The target is a DUF3467 domain-containing protein from Bacteroidales: MTQLTGKAPELDLELDSEIADGIYSNLAIISHSASEFVVDFATILPGLAKPKIRSRIVLTPEHAKRLMLSLQDNIARYEASNGLIGLTPTAAEESTMPLGFCNKGEA

The starting design is a 64-residue minibinder: SYRKLSEEEIKRQIREIVREVAESWRRRGLPPPKRITAPAPNGYVYDIDVPEDDLDAIVVRRRQ

Predicted complex (target, then binder):
């Protein structure tokens, strides 16, 4: 009888009030060694002499891969409900949309 | 209110952050990562090469 190998107690997780507001980040620095992945979340703003790393997350290679796949799935669900995420600064203005609510660009 | 970050400014700030990252790996007794990836707020992804012995020679390139 083998369960998933979690020996983790599944009690609750407490979200510290200092963390609950979250951290704005617009830049991620992703690096790895053989044994770990490290994601450093930073914020860059015009004119900063010294931008700052706001948070560092260290993951095993397996967990990093699982996180990637889960994020991919979450993005797909988001796009199914909210339209494709535009990745260019001009927000896909080339053919379709004003700002505003719409399903995706047209198929 | 939305001053844009120019690509030159983005690359400069990425370089500064990557220097800090590389130094933090050294403080742990580890070689700095040689290849680093950074999705940036202008919608591009940058690849960063970190020379083993020269953190003043970090190269930041926009991924095509």
């Amino acid at each position: 009888m083998t369960q998933l190998t979690g020996k983790a107690p599944e009690l609750d997780l407490e979200l510290d009030s200092e963390i609950a507001d979250g951290i704005y980040s617009n830049l991620a620095i992703i690096s790895h060694s053989a044994s770990e992945f490290v994601v450093d979340f930073a914020t860059i703003l015009p004119g900063l002499a010294k931008p700052k790393i706001r948070s560092r997350i260290v993951l095993t290679p397996e967990h990093a891969k699982r996180l990637m796949l889960s994020l991919q799935d979450n993005i797909a669900r988001y796009e199914a409900s909210n339209g494709l995420i535009g990745l260019t600064p001009t927000a896909a203005e080339e053919s379709t949309m004003p700002l505003g609510f719409c399903n995706k660009g047209e198929a | 209110s939305y001053r844009k970050l120019s690509e030159e400014e983005i690359k400069r700030q990425i370089r500064e952050i990557v220097r800090e990252v590389a130094e933090s790996w050294r403080r742990r007794g580890l070689p700095p990562p040689k290849r680093i990836t950074a999705p940036a707020p202008n919608g591009y992804v940058y690849d960063i090469d970190v020379p083993e012995d020269d953190l003043d020679a970090i190269v930041v390139r926009r991924r095509q």

Every structure and binding outcome here is computed, not measured.

The first candidate makes the binder substitutions P33S, A38F and N42A. Pro33 rests on target Ser31, Ala38 grazes the target's Leu27–Ile29 strand, and Asn42 grazes target Pro89. Predicted binding is much weaker. Phe38 packs against that strand, but binder Thr37 loses its backbone hydrogen bond to target Ile30, so the ring may be prying the paired strands apart.

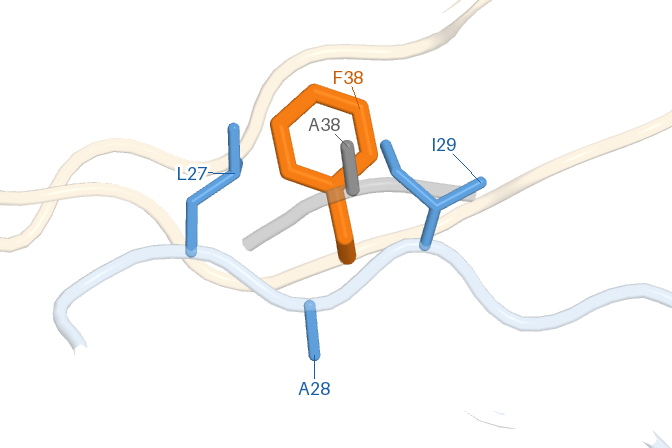
A38F beside target Leu27, Ala28 and Ile29, with the old side chain gray, the new one orange and target residues blue. The close-ups each come from a single predicted structure, whose polar contacts are dashed; the text goes by what most predictions agree on, which may be fewer bonds.

Next come I10F, W25R, R28H and G43L. Binder Ile10 touches target Ile44, Trp25 covers target His32, Ser33 and Val38, Arg28 forms a salt bridge with target Glu36, and Gly43 skims target Leu87. The predicted effect is strongly negative. Arg25 pairs with target Asp40 but sits near the like-charged target Arg56, while His28 finds no lasting partner. Losing the aromatic surface and the original salt bridge could both matter.

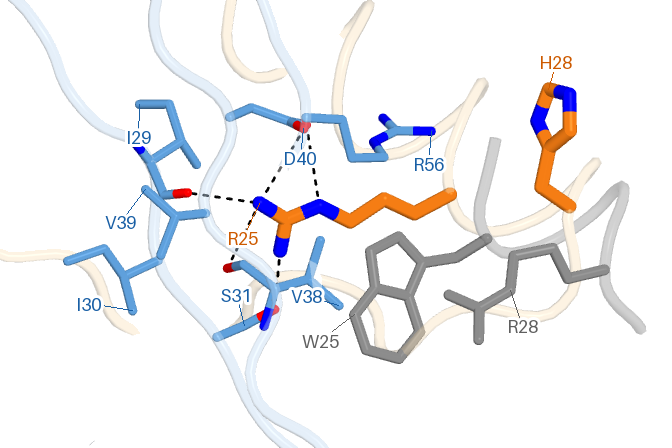
W25R and R28H with target Ser31, Val38, Asp40 and Arg56.

I17L and Y44H change a binder helix residue lying against target Ile29, Pro51 and Ile53, and a strand residue without a stable contact. The pair is predicted to boost binding and becomes the current lead. Leu17 trades target Ile53 for Ala42 and Lys52, and His44 brushes target Thr88 and Pro89. Leucine branches farther from the backbone and may fit this hydrophobic patch better, though either substitution could be responsible.

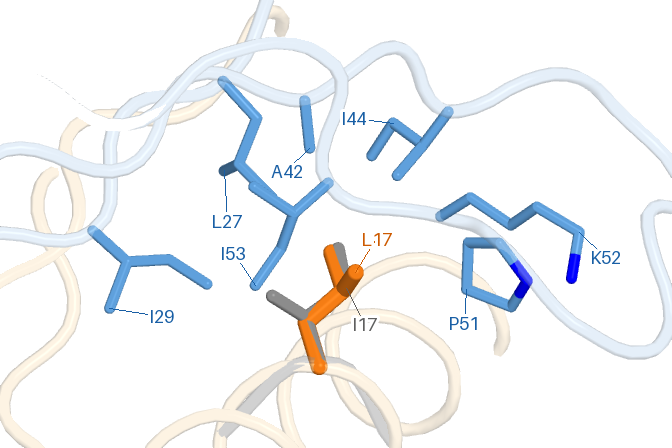
I17L among target Ile29, Ala42, Pro51, Lys52 and Ile53.

K4F, A38Q and A40I replace binder residues with only glancing contacts: Lys4 with target Pro46 and Ala40 with target Asn26 and Leu27, along with Ala38, which now sits more firmly on target Ile29. Predicted binding is far weaker. Gln38 and Ile40 both press on target Leu27, but the binder shifts and its Ile10, Ile14 and Val18 lose their packing. Extra bulk on the strand probably displaces the helix.

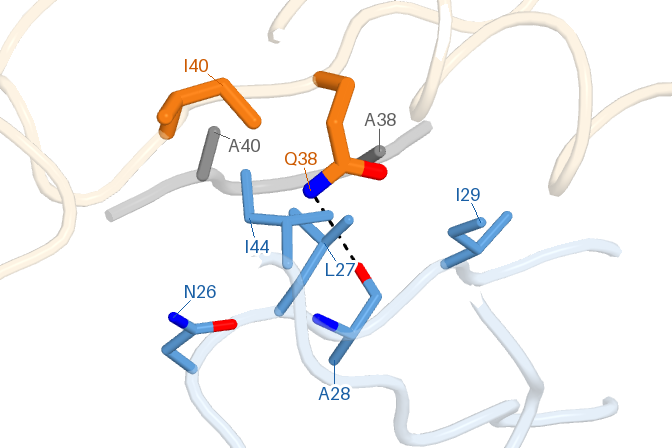
A38Q and A40I near target Asn26, Leu27, Ala28 and Ile29.

Another candidate combines L5M, P39A and I48A. Binder Leu5 lies on target Ile44, Leu45 and Pro46, Pro39 packs and backbone-pairs with target Ala28, and Ile48 has no regular target partner. The predicted effect is positive, making this the current lead. Met5 keeps the same neighbors, Ala39 keeps the backbone bond, and binder Trp25 gains a hydrogen bond to target Ser31. Added flexibility may help the binder settle, but no single substitution can be credited.

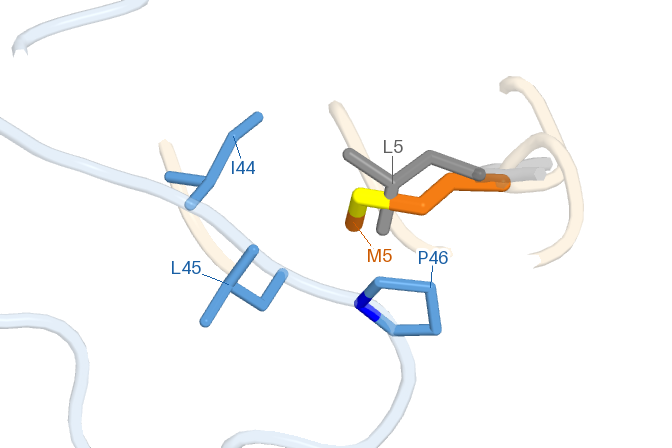
L5M alongside target Ile44, Leu45 and Pro46.

Then come V21M, P41L, H44S and R62L. Binder Val21 contacts target Ile29 and Asp40, Pro41 contacts target Asn26 and Ile44, and His44 and Arg62 touch little or nothing. The set is predicted to diminish binding sharply. Met21 exchanges target Ile29 for Val38, and Leu41 gains a backbone bond to target Asn26 but leaves Ile44. The compact originals may suit these sites better.

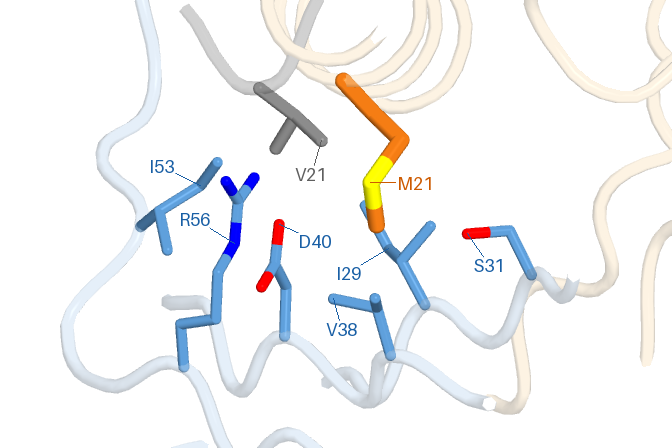
V21M with target Ile29, Val38 and Asp40.

With R3D, I10M, A38R and R62S, the contacts in play are binder Ile10 on target Ile44 and light touches from Arg3 to target Pro46 and Ala38 to the target strand; Arg62 has none. Predicted binding is much weaker. Arg38 reaches target Leu27, Ala28 and Ile30, while binder Thr37 loses its backbone bond and Ile14 leaves target Leu27. This again suggests crowding at position 38.

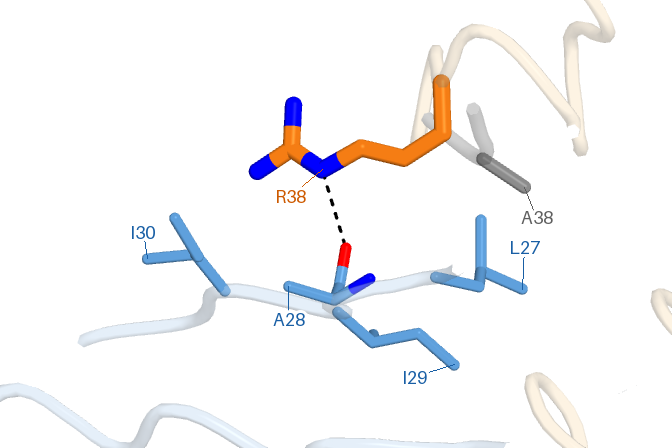
A38R by target Leu27 through Ile30, with the old binder overlaid on the new pose.

The next candidate carries L17Y, T37F and A39I. Binder Leu17 occupies the patch around target Ala42, while Thr37 and Ala39 backbone-pair with target Ile30 and Ala28. The predicted effect is negative. The pairing survives and Tyr17 adds hydrogen bonds to the target backbone at Thr43 and Lys52, but binder Arg12 loses its bonds to the backbone of target Leu48 and Ala49. Accommodating the ring seems to cost contacts elsewhere on the helix.

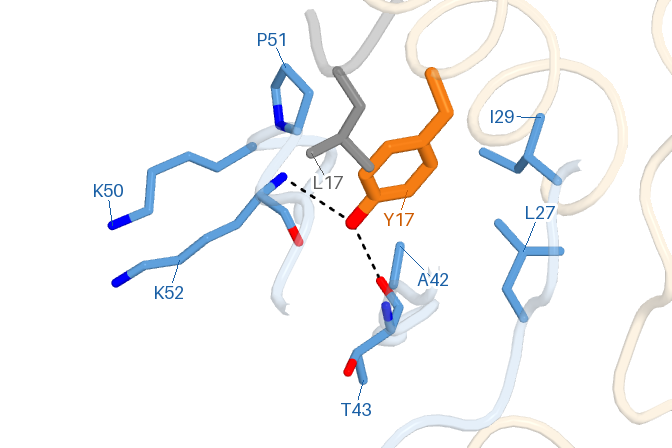
L17Y among target Leu27, Ile29, Ala42, Thr43, Pro51 and Lys52.

S24A, T37S and N42M alter binder residues that hydrogen-bond to target Arg56, Ile30 and Thr88, respectively. Predicted binding is essentially unchanged, and the current lead stays. Ser37 keeps its backbone bond, which needs no particular side chain. The other two bonds disappear, so they may be dispensable, or offset by binder Val18 regaining target Ile29.

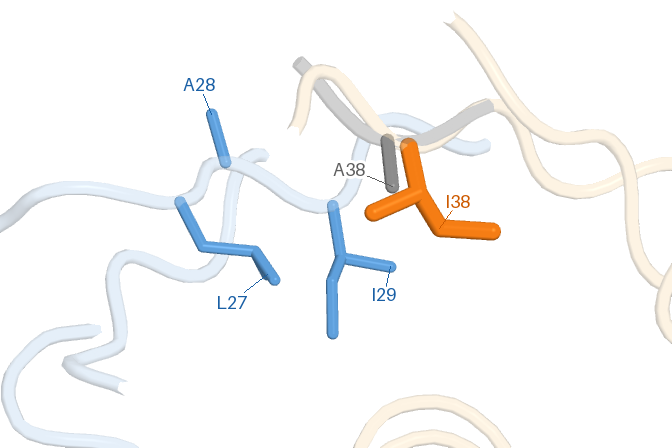
A38I beside target Leu27, Ala28 and Ile29.

Taken in run order, R28H, P33Y and A38I come just before that candidate, and start from the same current lead. Binder Arg28 pairs with target Glu36, Pro33 skims target Ser31 and His32, and Ala38 skims the target strand. These substitutions are predicted to diminish binding greatly. Ile38 packs on target Leu27 and Ile29, but the salt bridge disappears and binder Trp25 loses its Ser31 hydrogen bond and its packing on target His32 and Ser33. Strand crowding and the missing charge are both plausible causes.

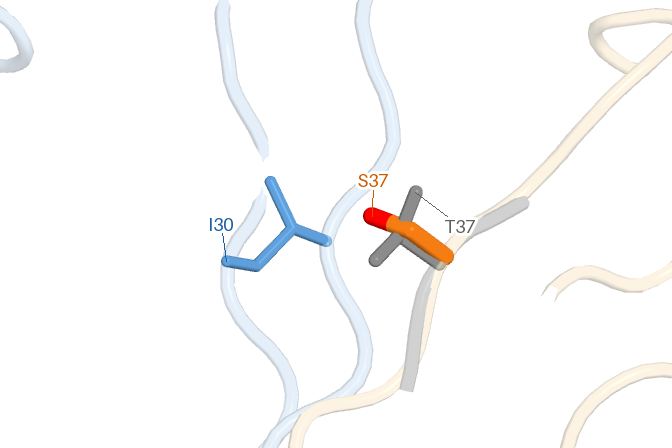
T37S next to target Ile30.

Q13G, E16Q and R28V all fall on the binder helix. Gln13 lies against target Ile44 and Pro51 and bonds to the Leu45 backbone, Glu16 touches target Pro51, and Arg28 pairs with target Glu36. The predicted effect is strongly negative. Gln16 keeps its contact, but Gly13 hardly reaches the target, Val28 cannot form the salt bridge, and binder Arg12 releases the target loop. Glycine may also destabilize the helix.

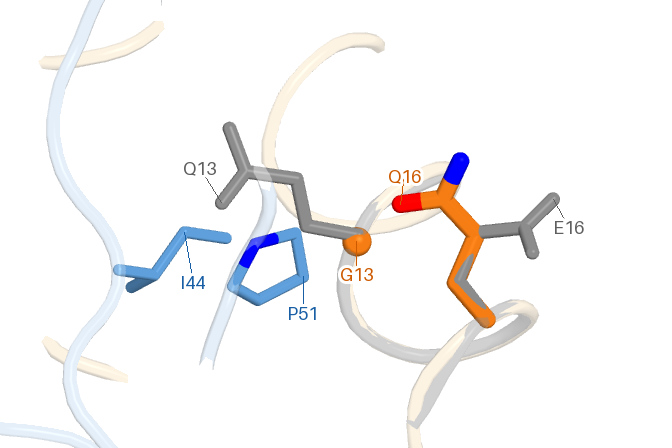
Q13G and E16Q near target Ile44 and Pro51, with the old binder overlaid on the new pose.

Next are I14V, E16L, L17Q and A40L. Binder Ile14 and, lightly, Ala40 touch target Leu27, Glu16 touches target Pro51, and Leu17 fills its hydrophobic patch. Predicted binding comes out far weaker. Gln17 bonds to the target Pro51 backbone and Leu40 reaches target Ile44, but binder Pro41 loses Ile44 and Arg12 loses its loop bonds. A polar group in a greasy site and bulk at position 40 are likely liabilities.

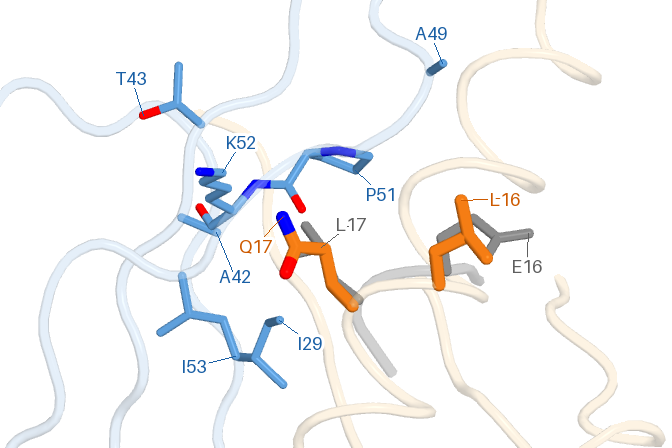
L17Q and E16L with target Ile29, Ala42, Pro51 and Lys52.

M5A, Q13I, W25K and N42Y follow. Binder Met5 and Gln13 engage target Ile44 and Leu45, Trp25 spreads across target Ser31–Ser33, Glu36 and Val38, and Asn42 bonds to target Thr88. The combination is predicted to diminish binding severely. Ala5 scarcely reaches the target, Ile13 cannot make the Leu45 hydrogen bond, and Lys25 offers only a salt bridge to target Glu36. That charge pair apparently cannot make up for so much lost contact.

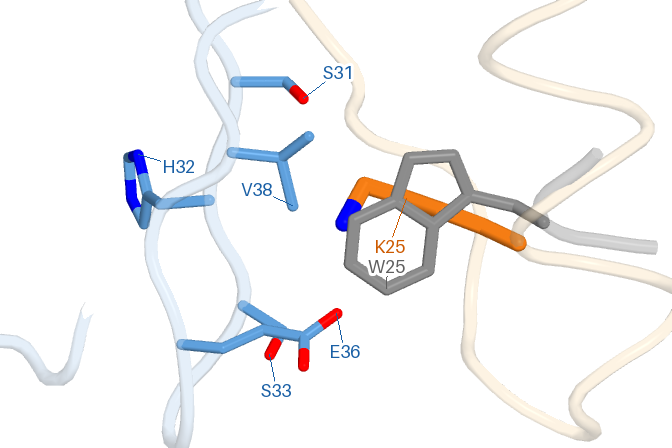
W25K beside target Ser31, His32, Ser33, Glu36 and Val38.

Another candidate brings R3F, K4P, R19K and N42D. Binder Arg3 brushes target Pro46, Asn42 bonds to target Thr88, and Lys4 and Arg19 have no consistent partners. Predicted binding is stronger, so this becomes the current lead. Pro4 just reaches target Pro46, and Asp42 only grazes target Thr88 and Pro89. The contacts do not explain the gain.

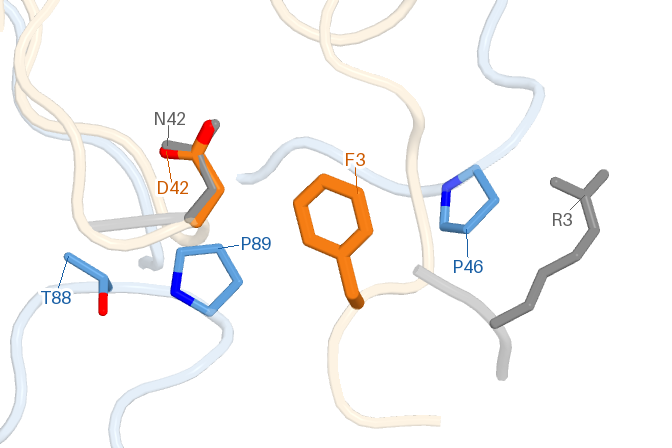
N42D and R3F with target Pro46, Thr88 and Pro89.

Now take F3P, M5L, Q13R and T37I. Binder Phe3 has no stable contact, Met5 and Gln13 hold the region around target Leu45, and Thr37 pairs with target Ile30. The predicted effect is negative, and large. Arg13 adds a bond to the target Leu48 backbone, but binder Glu9 and Arg12 lose theirs to target Gly47–Ala49. The neighboring arginines may compete for the same loop.

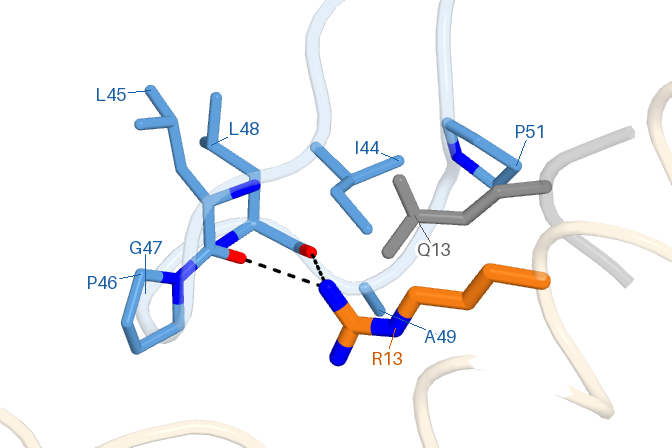
Q13R along target Ile44 through Ala49 and Pro51.

V21A and P41I replace the binder valine on target Ile29 and Asp40 and the proline on target Asn26 and Ile44. Predicted binding is much weaker. Ala21 makes only faint contacts, and Ile41 gains a backbone bond to target Asn26 while losing Ile44. Lost hydrophobic packing at either site could account for this.

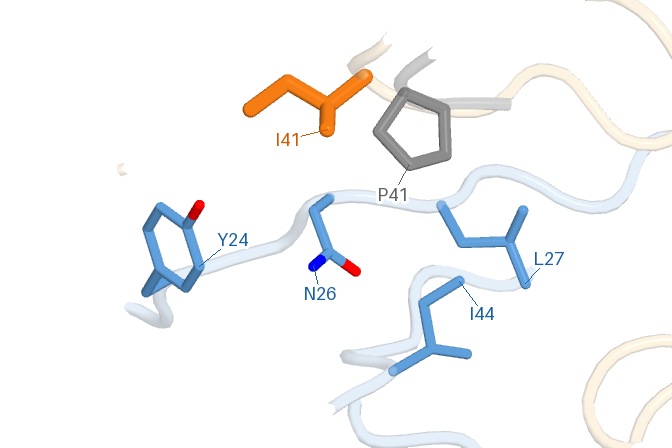
P41I near target Tyr24, Asn26, Leu27 and Ile44.

The best design overall carries R3F, K4P, L5M, I17L, R19K, P39A, N42D, Y44H and I48A, and its predicted binding is far stronger than the starting design's, with a confidently modelled interface: SYFPMSEEEIKRQIRELVKEVAESWRRRGLPPPKRITAAAPDGHVYDADVPEDDLDAIVVRRRQ

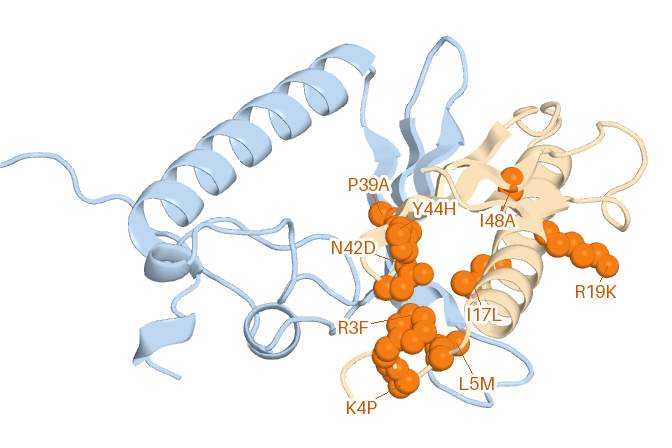
The final complex, with the target pale blue, the binder pale orange and side chains that differ from the start as orange spheres.

The predictions favor a binder that lays a helix across the target's sheet and pairs a strand with its edge. Binder positions 37 and 39 make that pairing with target Ile30 and Ala28 through their backbones, and the bonds survive several side-chain changes at those positions. Nearby positions 38 and 40 look best as alanine: every candidate enlarging either has much weaker predicted binding, although other substitutions always come along.

For packing, the favored binder has methionine or leucine at 5, Ile10 and Pro41 around target Ile44, Ile14 on target Leu27, a medium-sized aliphatic residue such as leucine at 17, a compact valine at 21, and the broad ring of Trp25 over target Ser31–Ser33 and Val38. For polar contacts, it keeps Glu9, Arg12 and Gln13 bonded to the backbone of the target's Leu45–Ala49 loop, and Arg28 opposite target Glu36.

The predictions argue against a charge at binder position 25, a polar or oversized residue at 17, and replacing Gln13 or Arg28. Above all, they disfavor new contacts that come at the cost of the strand pairing or the hydrogen bonds to the target loop.